The target was a DUF397 domain-containing protein from Nocardia.

Target sequence: MTTRLRPGWRKSSYSSNGGASCVEVKFAGASVFVRDSKYLRDPANNPAAQPIIELRAADWPHFLTLAVGRTTTPVAGLRSLTRHADDSITITATDGTSLTYTPDEWTAFLAGIRAGEFAAA

Starting nanobody, numbered sequentially along the chain: QVQLQESGGGLVQAGGSLRLSCAASGYTSSIRAMAWYRQAPGKEREFVAAILKSGNTFYADSVKGRFTISRDNAKNTVYLQMNSLKPEDTAVYYCAAFAYEGLEFVTYWGQGTQVTVSS

Predicted structure:
Amino acid sequence: MTTRLRPGWRKSSYSSNGGASCVEVKFAGASVFVRDSKYLRDPANNPAAQPIIELRAADWPHFLTLAVGRTTTPVAGLRSLTRHADDSITITATDGTSLTYTPDEWTAFLAGIRAGEFAAA
Amino acid sequence: QVQLQESGGGLVQAGGSLRLSCAASGYTSSIRAMAWYRQAPGKEREFVAAILKSGNTFYADSVKGRFTISRDNAKNTVYLQMNSLKPEDTAVYYCAAFAYEGLEFVTYWGQGTQVTVSS
């Protein structure tokens, strides 16, 4: 299932600062890409090396269900999604790519999911 | 296990102000964000403003500069100060709380409070 809303990266309405610190999602045909906008805030980070997790678009609804905690069933393409004691989140893809989000970033993303901002059309 | 009670709605002339309140009770320590939404007749519910547990705030473009969300942590109450009200702000305003219940991230809704802005 593929959501087609815009060609660029999308963030939740609850994200704080025009994309500088948030979960970003890009819908691109059969794939959905996820990245961390704060990676680029550090000028020492190489933009060409930005970690990006790729999921199949067909698996995206399952990912959303896992993210909000309605299931514990593993999602194809992810090794883990861990909520830490401080509510920060680490997502690790099966290829080892890892993204870590602050509590604010993750809460904003989840609120966006609950508001239907990332659901398939 | 979170209950939300809105208050402060009413009838006001364009250019006027109202302050909405949303008091949370029950298992409020699980709340990670509170927000205001609104729904006008014949339209979908839309986001207005949110405040995260950290205190960070966010606003829909249509209300920036006119509305302010704030929180009193001691009272578990969130406020929406609405200034420079316009007829298009007329809607039922809903308080929402986003909370963890165990592993699940859930949304609680209030019953809504009517705001009517006359020309």
């Amino acid at each position: 299932m593929t959501t087609r809303l815009r060609p660029g990266w999308r963030k939740s309405s609850y994200s704080s600062n025009g994309g500088a610190s948030c979960v970003e999602v890009k819908f691109a045909g059969a794939s959905v890409f996820v990245r961390d906008s704060k990676y680029l805030r550090d000028p020492a980070n190489n933009p060409a090396a930005q970690p990006i997790i790729e999921l199949r678009a067909a698996d995206w609804p399952h990912f959303l269900t896992l993210a909000v905690g309605r299931t514990t069933t593993p999602v194809a393409g992810l090794r883990s999604l861990t909520r830490h004691a401080d509510d920060s989140i680490t997502i690790t893809a099966t290829d080892g790519t890892s993204l870590t989000y602050t509590p604010d970033e993750w809460t904003a993303f989840l609120a966006g999911i609950r508001a239907g901002e990332f659901a398939a059309a | 296990q979170v209950q939300l009670q809105e208050s402060g709605g009413g009838l006001v002339q364009a250019g006027g102000s109202l302050r909405l309140s949303c008091a949370a009770s029950g298992y409020t320590s699980s709340i990670r964000a509170m927000a205001w939404y609104r729904q006008a007749p014949g339209k979908e519910r839309e986001f207005v403003a949110a405040i995260l547990k950290s205190g960070n705030t966010f606003y829909a473009d249509s209300v920036k500069g006119r509305f302010t969300i704030s929180r009193d942590n001691a009272k578990n109450t969130v406020y929406l100060q609405m200034n420079s009200l316009k007829p298009e702000d007329t809607a039922v305003y809903y308080c929402a709380a986003f909370a963890y219940e165990g592993l699940e991230f859930v949304t609680y809704w209030g019953q809504g409070t009517q705001v009517t802005v006359s020309s």

Every structure and binding outcome here came from prediction, and none was measured.

The first variant was F98E/F105Y, in CDR3. Binder Phe98 had rested against target Tyr14, Ala111 and Arg114, and Phe105 against Val68, Leu110 and Arg114. Predicted affinity decreased sharply from the starting design, with no reliable pose. Burying a carboxylate probably hurt, though the added hydroxyl may have contributed.

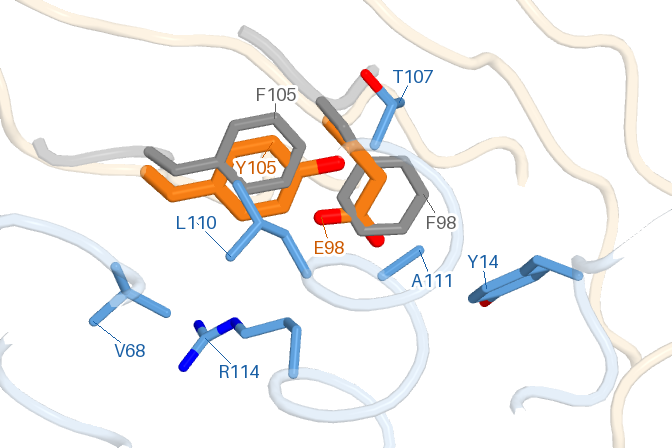
F98E/F105Y near target Tyr14, Val68 and Arg114, with old side chains gray, new ones orange and target residues blue. In every panel, a dashed line is a polar contact in that particular model; the discussion ignores those that don't recur across predictions.

F98E/L103Y replaced the same ring beside target Tyr14, along with CDR3 Leu103, which only grazed target Val68, Gly69, Thr72 and Arg83. This was a far poorer predicted binder. It could not be placed confidently, and suspicion fell on the shared Glu98.

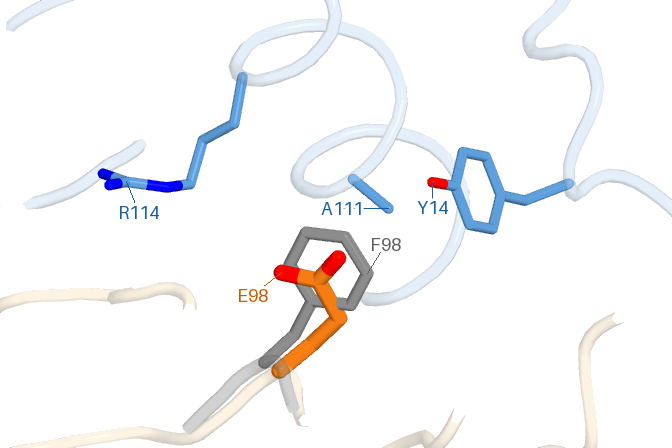
F98E beside target Tyr14, Ala111 and Arg114.

L52N/F98A changed CDR2 Leu52, which lay against target Asp104, and trimmed Phe98 to a methyl group. The pair was predicted to diminish binding greatly. No clear pose emerged, plausibly because both substitutions removed nonpolar surface.

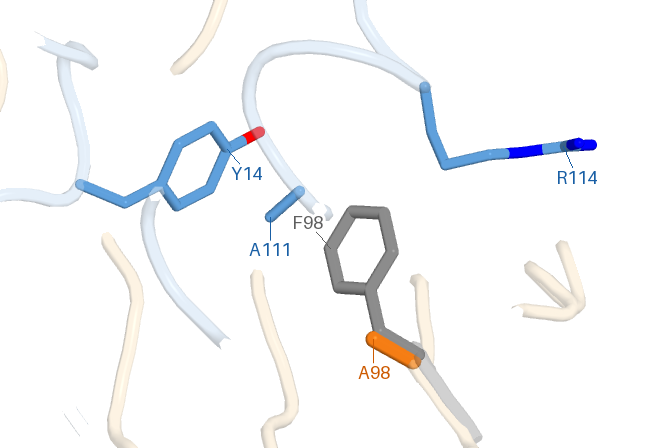
F98A laid onto the earlier pose, near target Tyr14, Ala111 and Arg114.

L52F put a ring in place of the leucine touching target Asp104. Predicted affinity increased, and this variant became the incumbent. Phe52 kept that contact and reached target Thr107 and Ala108, probably covering the helix more fully. Binder Phe105 also met target Thr107, while binder Ala50 left Tyr14 and binder Thr107 lost its hydrogen bond to Arg114.

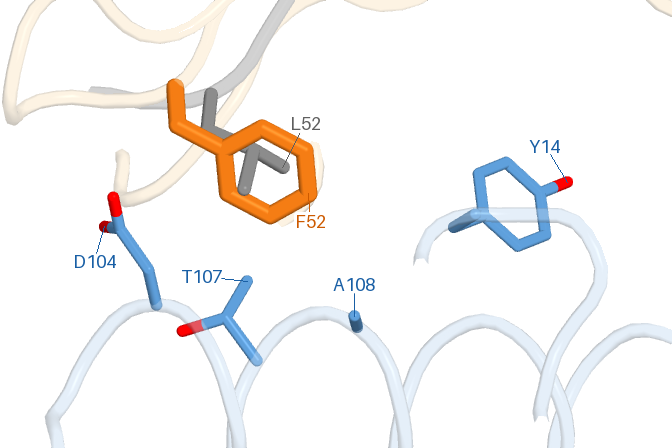
L52F among target Asp104, Thr107 and Ala108.

Y100Q removed the CDR3 ring lying against target Arg83 and Leu110. Predicted affinity decreased steeply. The complex had no dependable pose, suggesting that a flexible amide could not replace the broad face of tyrosine.

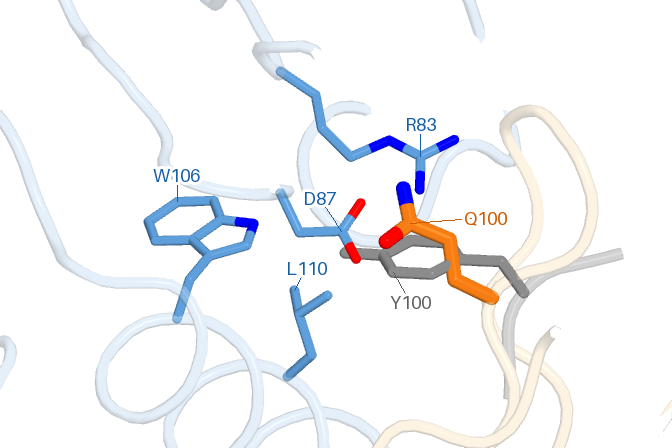
Y100Q laid onto the earlier pose, near target Arg83, Trp106 and Leu110.

L103D/F105Y altered peripheral Leu103 together with Phe105, which touched target Val68, Thr107, Leu110 and Arg114. The result was a much poorer predicted binder, without a settled pose. Either the new charge or a hydroxyl in nonpolar surroundings could have been responsible.

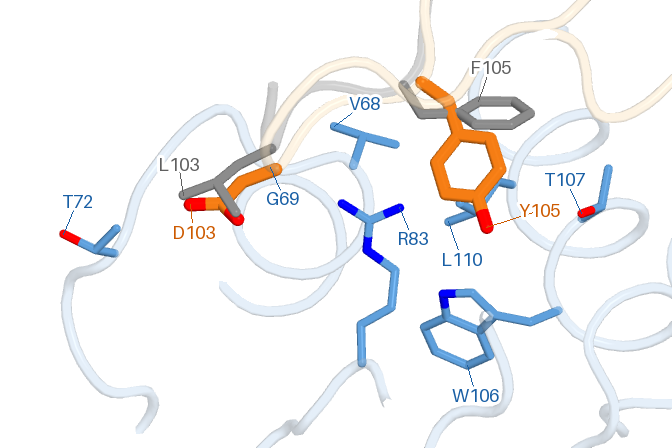
L103D/F105Y laid onto the earlier pose, near target Val68, Arg83 and Leu110.

F105L changed only that phenylalanine, whose backbone also hydrogen-bonded to the backbone of target Val68. It was predicted to diminish binding severely, and no convincing pose remained. Hydrophobicity alone seemed insufficient, and the site probably needed the ring's size and flatness.

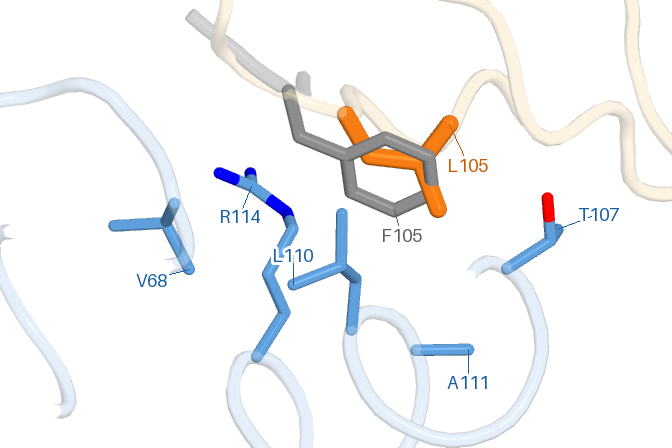
F105L among target Val68, Leu110 and Arg114.

L103Y by itself enlarged the residue skimming target Val68, Gly69, Thr72 and Arg83. Predicted affinity was essentially unchanged, and the incumbent stayed. Tyr103 brushed the same residues except Thr72. This tolerance pointed to Glu98 as the likely problem in F98E/L103Y.

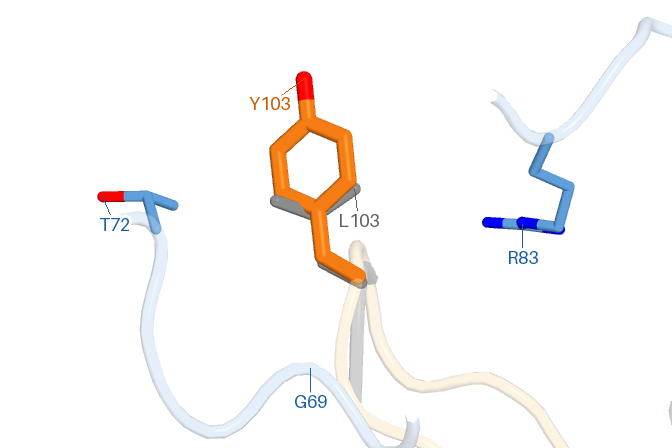
L103Y beside target Gly69, Thr72 and Arg83.

E104D shortened the CDR3 glutamate that leaned on target Arg70 and formed a salt bridge with it. A large decrease in predicted affinity followed. Asp104 kept the bridge but lost the packing, and binder Arg32 no longer sat near the like charge of target Arg83. Glutamate's extra methylene may have mattered, though these changes hardly explained so large a drop.

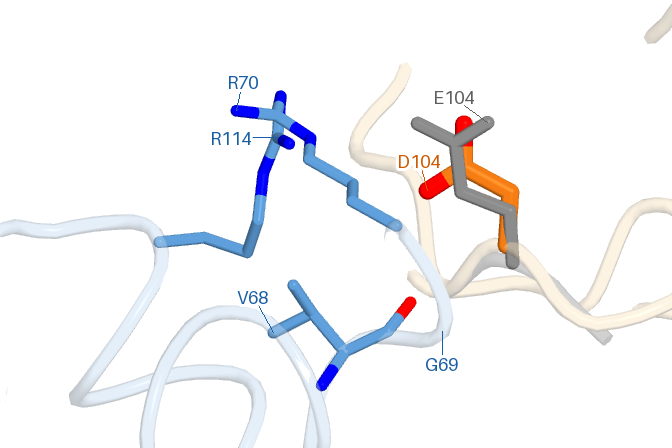
E104D near target Gly69 and Arg70.

Y100H placed a smaller ring where tyrosine had met target Arg83 and Leu110. It made a far poorer predicted binder, with no trustworthy pose. Like glutamine, histidine may have been too small or polar for this patch.

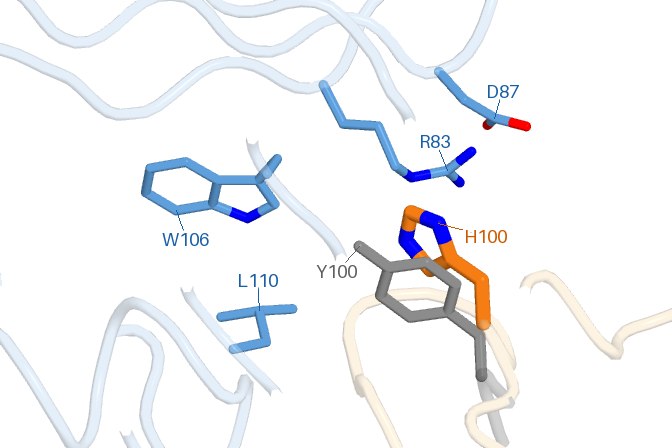
Y100H near target Arg83, Trp106 and Leu110.

R32N/F58Y changed CDR1 Arg32, which touched target Thr107 and formed a salt bridge with Asp87, and CDR2 Phe58, which touched target Ser15. Predicted affinity decreased. Asn32 hydrogen-bonded to Asp87, and Tyr58 lay against target Gly18. Losing the charge pair plausibly outweighed any relief from repulsion by target Arg83.

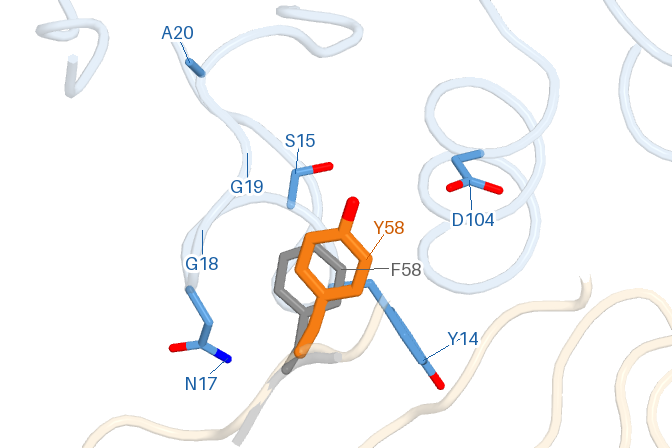
F58Y near target Tyr14, Ser15 and Gly18.

L103W introduced an indole where leucine had made only glancing contacts. The variant was an equivalent predicted binder and was not kept. Trp103 merely grazed target Val68, Gly69 and Arg83, so the extra bulk apparently found nothing to fill.

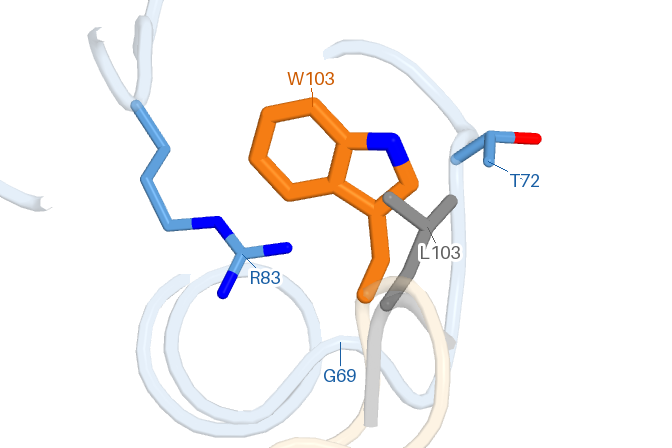
L103W beside target Gly69, Thr72 and Arg83.

G102E added a side chain to the CDR3 glycine whose backbone hydrogen-bonded to target Arg83. This was predicted to diminish binding drastically. The pose became uncertain, perhaps because the loop needed a backbone conformation that glycine adopts most easily.

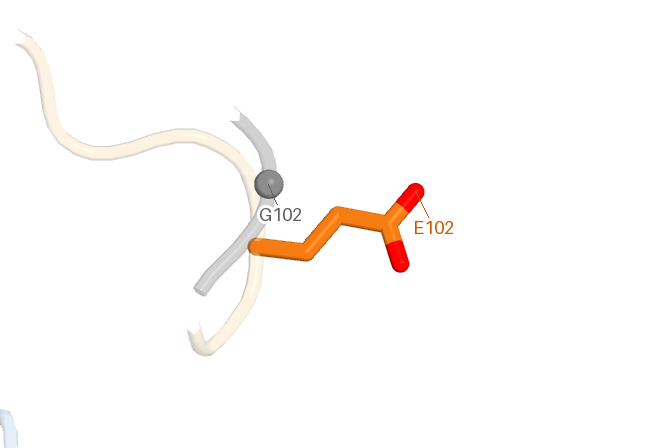
G102E, with no target residue close enough to be drawn.

R32Y replaced the arginine paired with target Asp87. Predicted affinity decreased heavily, and no reliable placement was found. Tyrosine gave up the charge, as asparagine had, and its rigid ring may also have fitted badly.

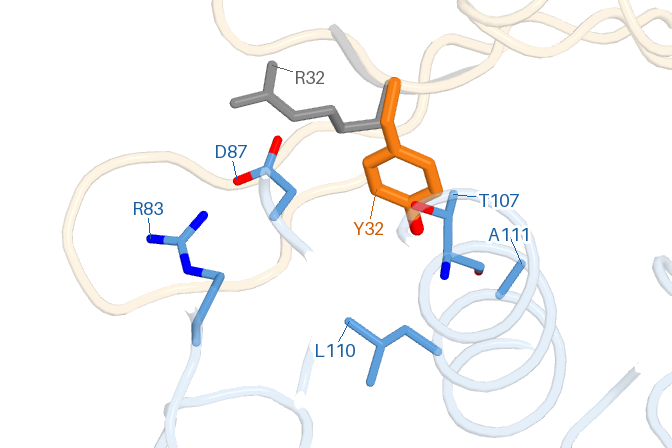
R32Y laid onto the earlier pose, near target Arg83, Asp87 and Thr107.

F52V/Y100F shrank the ring covering target Asp104, Thr107 and Ala108, and removed the hydroxyl from the ring against Arg83 and Leu110. Together they gave a much poorer predicted binder, lacking a clear pose. Reduced helix coverage would fit the L52F result, but a role for the hydroxyl could not be excluded.

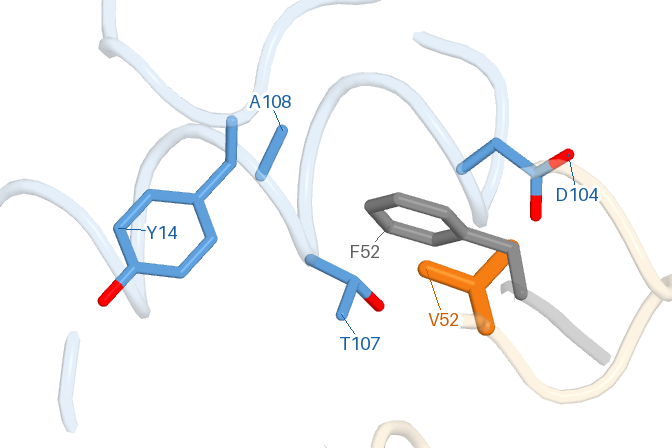
F52V among target Asp104, Thr107 and Ala108.

F58Y alone added a hydroxyl to the ring touching target Ser15. Predicted affinity held about level, leaving the incumbent in place. Tyr58 met target Tyr14 and Asn17 instead, apparently an even trade, which implicated R32N in the earlier pair.

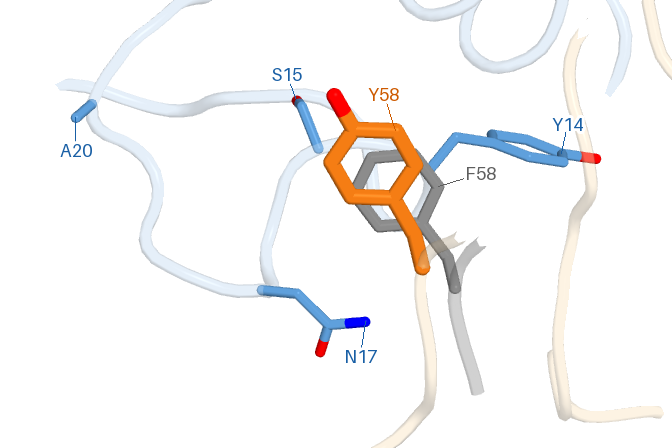
F58Y near target Tyr14, Ser15 and Asn17.

T57S/Y59Q changed two CDR2 residues with no lasting target contact. The pair was predicted to boost binding and joined L52F in the incumbent. Neither new residue engaged the target steadily, and binder Phe58 lost its packing against Ser15, so the contacts did not explain the gain.

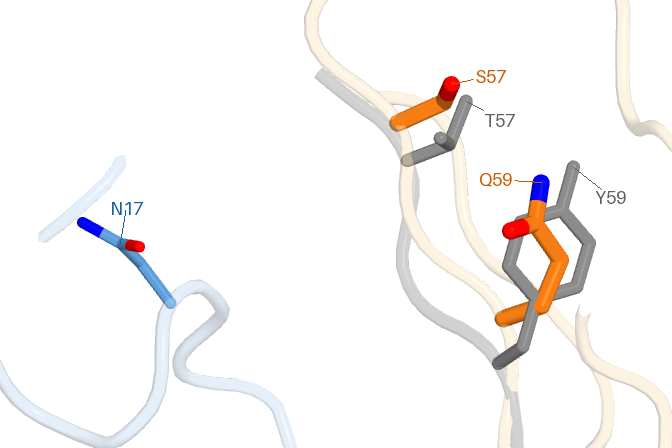
T57S/Y59Q near target Asn17.

F98W/T107Y enlarged two CDR3 residues: Phe98, against target Tyr14 and Ala111, and binder Thr107, which scarcely reached target Arg114. This was a better predicted binder and became the incumbent. Trp98 kept both partners, and Tyr107 settled against Arg114. The backbones of binder Gly102 and Phe105 picked up hydrogen bonds to Arg83 and Arg114, respectively, while framework Tyr37 lost its hold on Tyr14 and Phe58 left target Ser16. Broader aromatic packing probably helped, though neither substitution was tested alone.

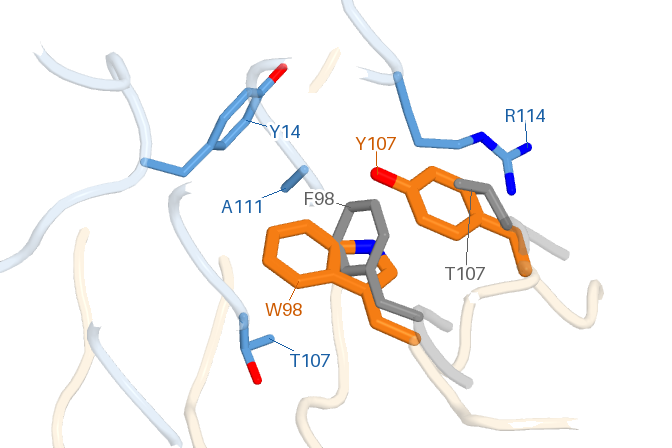
F98W/T107Y among target Tyr14, Ala111 and Arg114.

The best design overall carried L52F/T57S/Y59Q/F98W/T107Y. It was a far better predicted binder than the start, with a confidently modelled interface.

Final sequence: QVQLQESGGGLVQAGGSLRLSCAASGYTSSIRAMAWYRQAPGKEREFVAAIFKSGNSFQADSVKGRFTISRDNAKNTVYLQMNSLKPEDTAVYYCAAWAYEGLEFVYYWGQGTQVTVSS

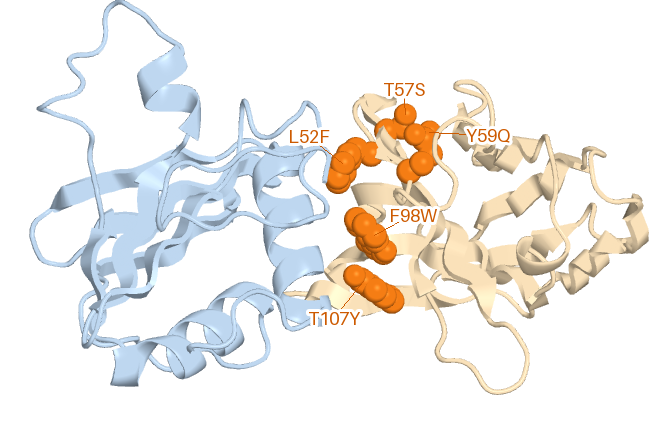
The final complex, with the target pale blue, the binder pale orange and side chains that differ from the start as orange spheres.

For this target, the predictions favored aromatic coverage of the helical stretch from Asp104 to Arg114 and its neighbors. Binder Phe52 covered Asp104, Thr107 and Ala108, Trp98 met Tyr14 and Ala111, Tyr100 met Arg83 and Leu110, Phe105 reached from Val68 to the helix, and Tyr107 lay against Arg114. Binder Phe47 and Phe58 added rings against target Tyr14.

Around these, the favored design kept long charged side chains, Arg32 for target Asp87 and Glu104 for target Arg70. It also kept Gly102 by target Arg83, and the small polar Ser54 and Asn56, never varied, hydrogen-bonded to target Asp104. Aromatics at binder position 103 and tyrosine at 58 were tolerated without benefit. The predictions argued against making the rings at 52, 98, 100 or 105 smaller or more polar, replacing Arg32, shortening Glu104, or putting glutamate at 102.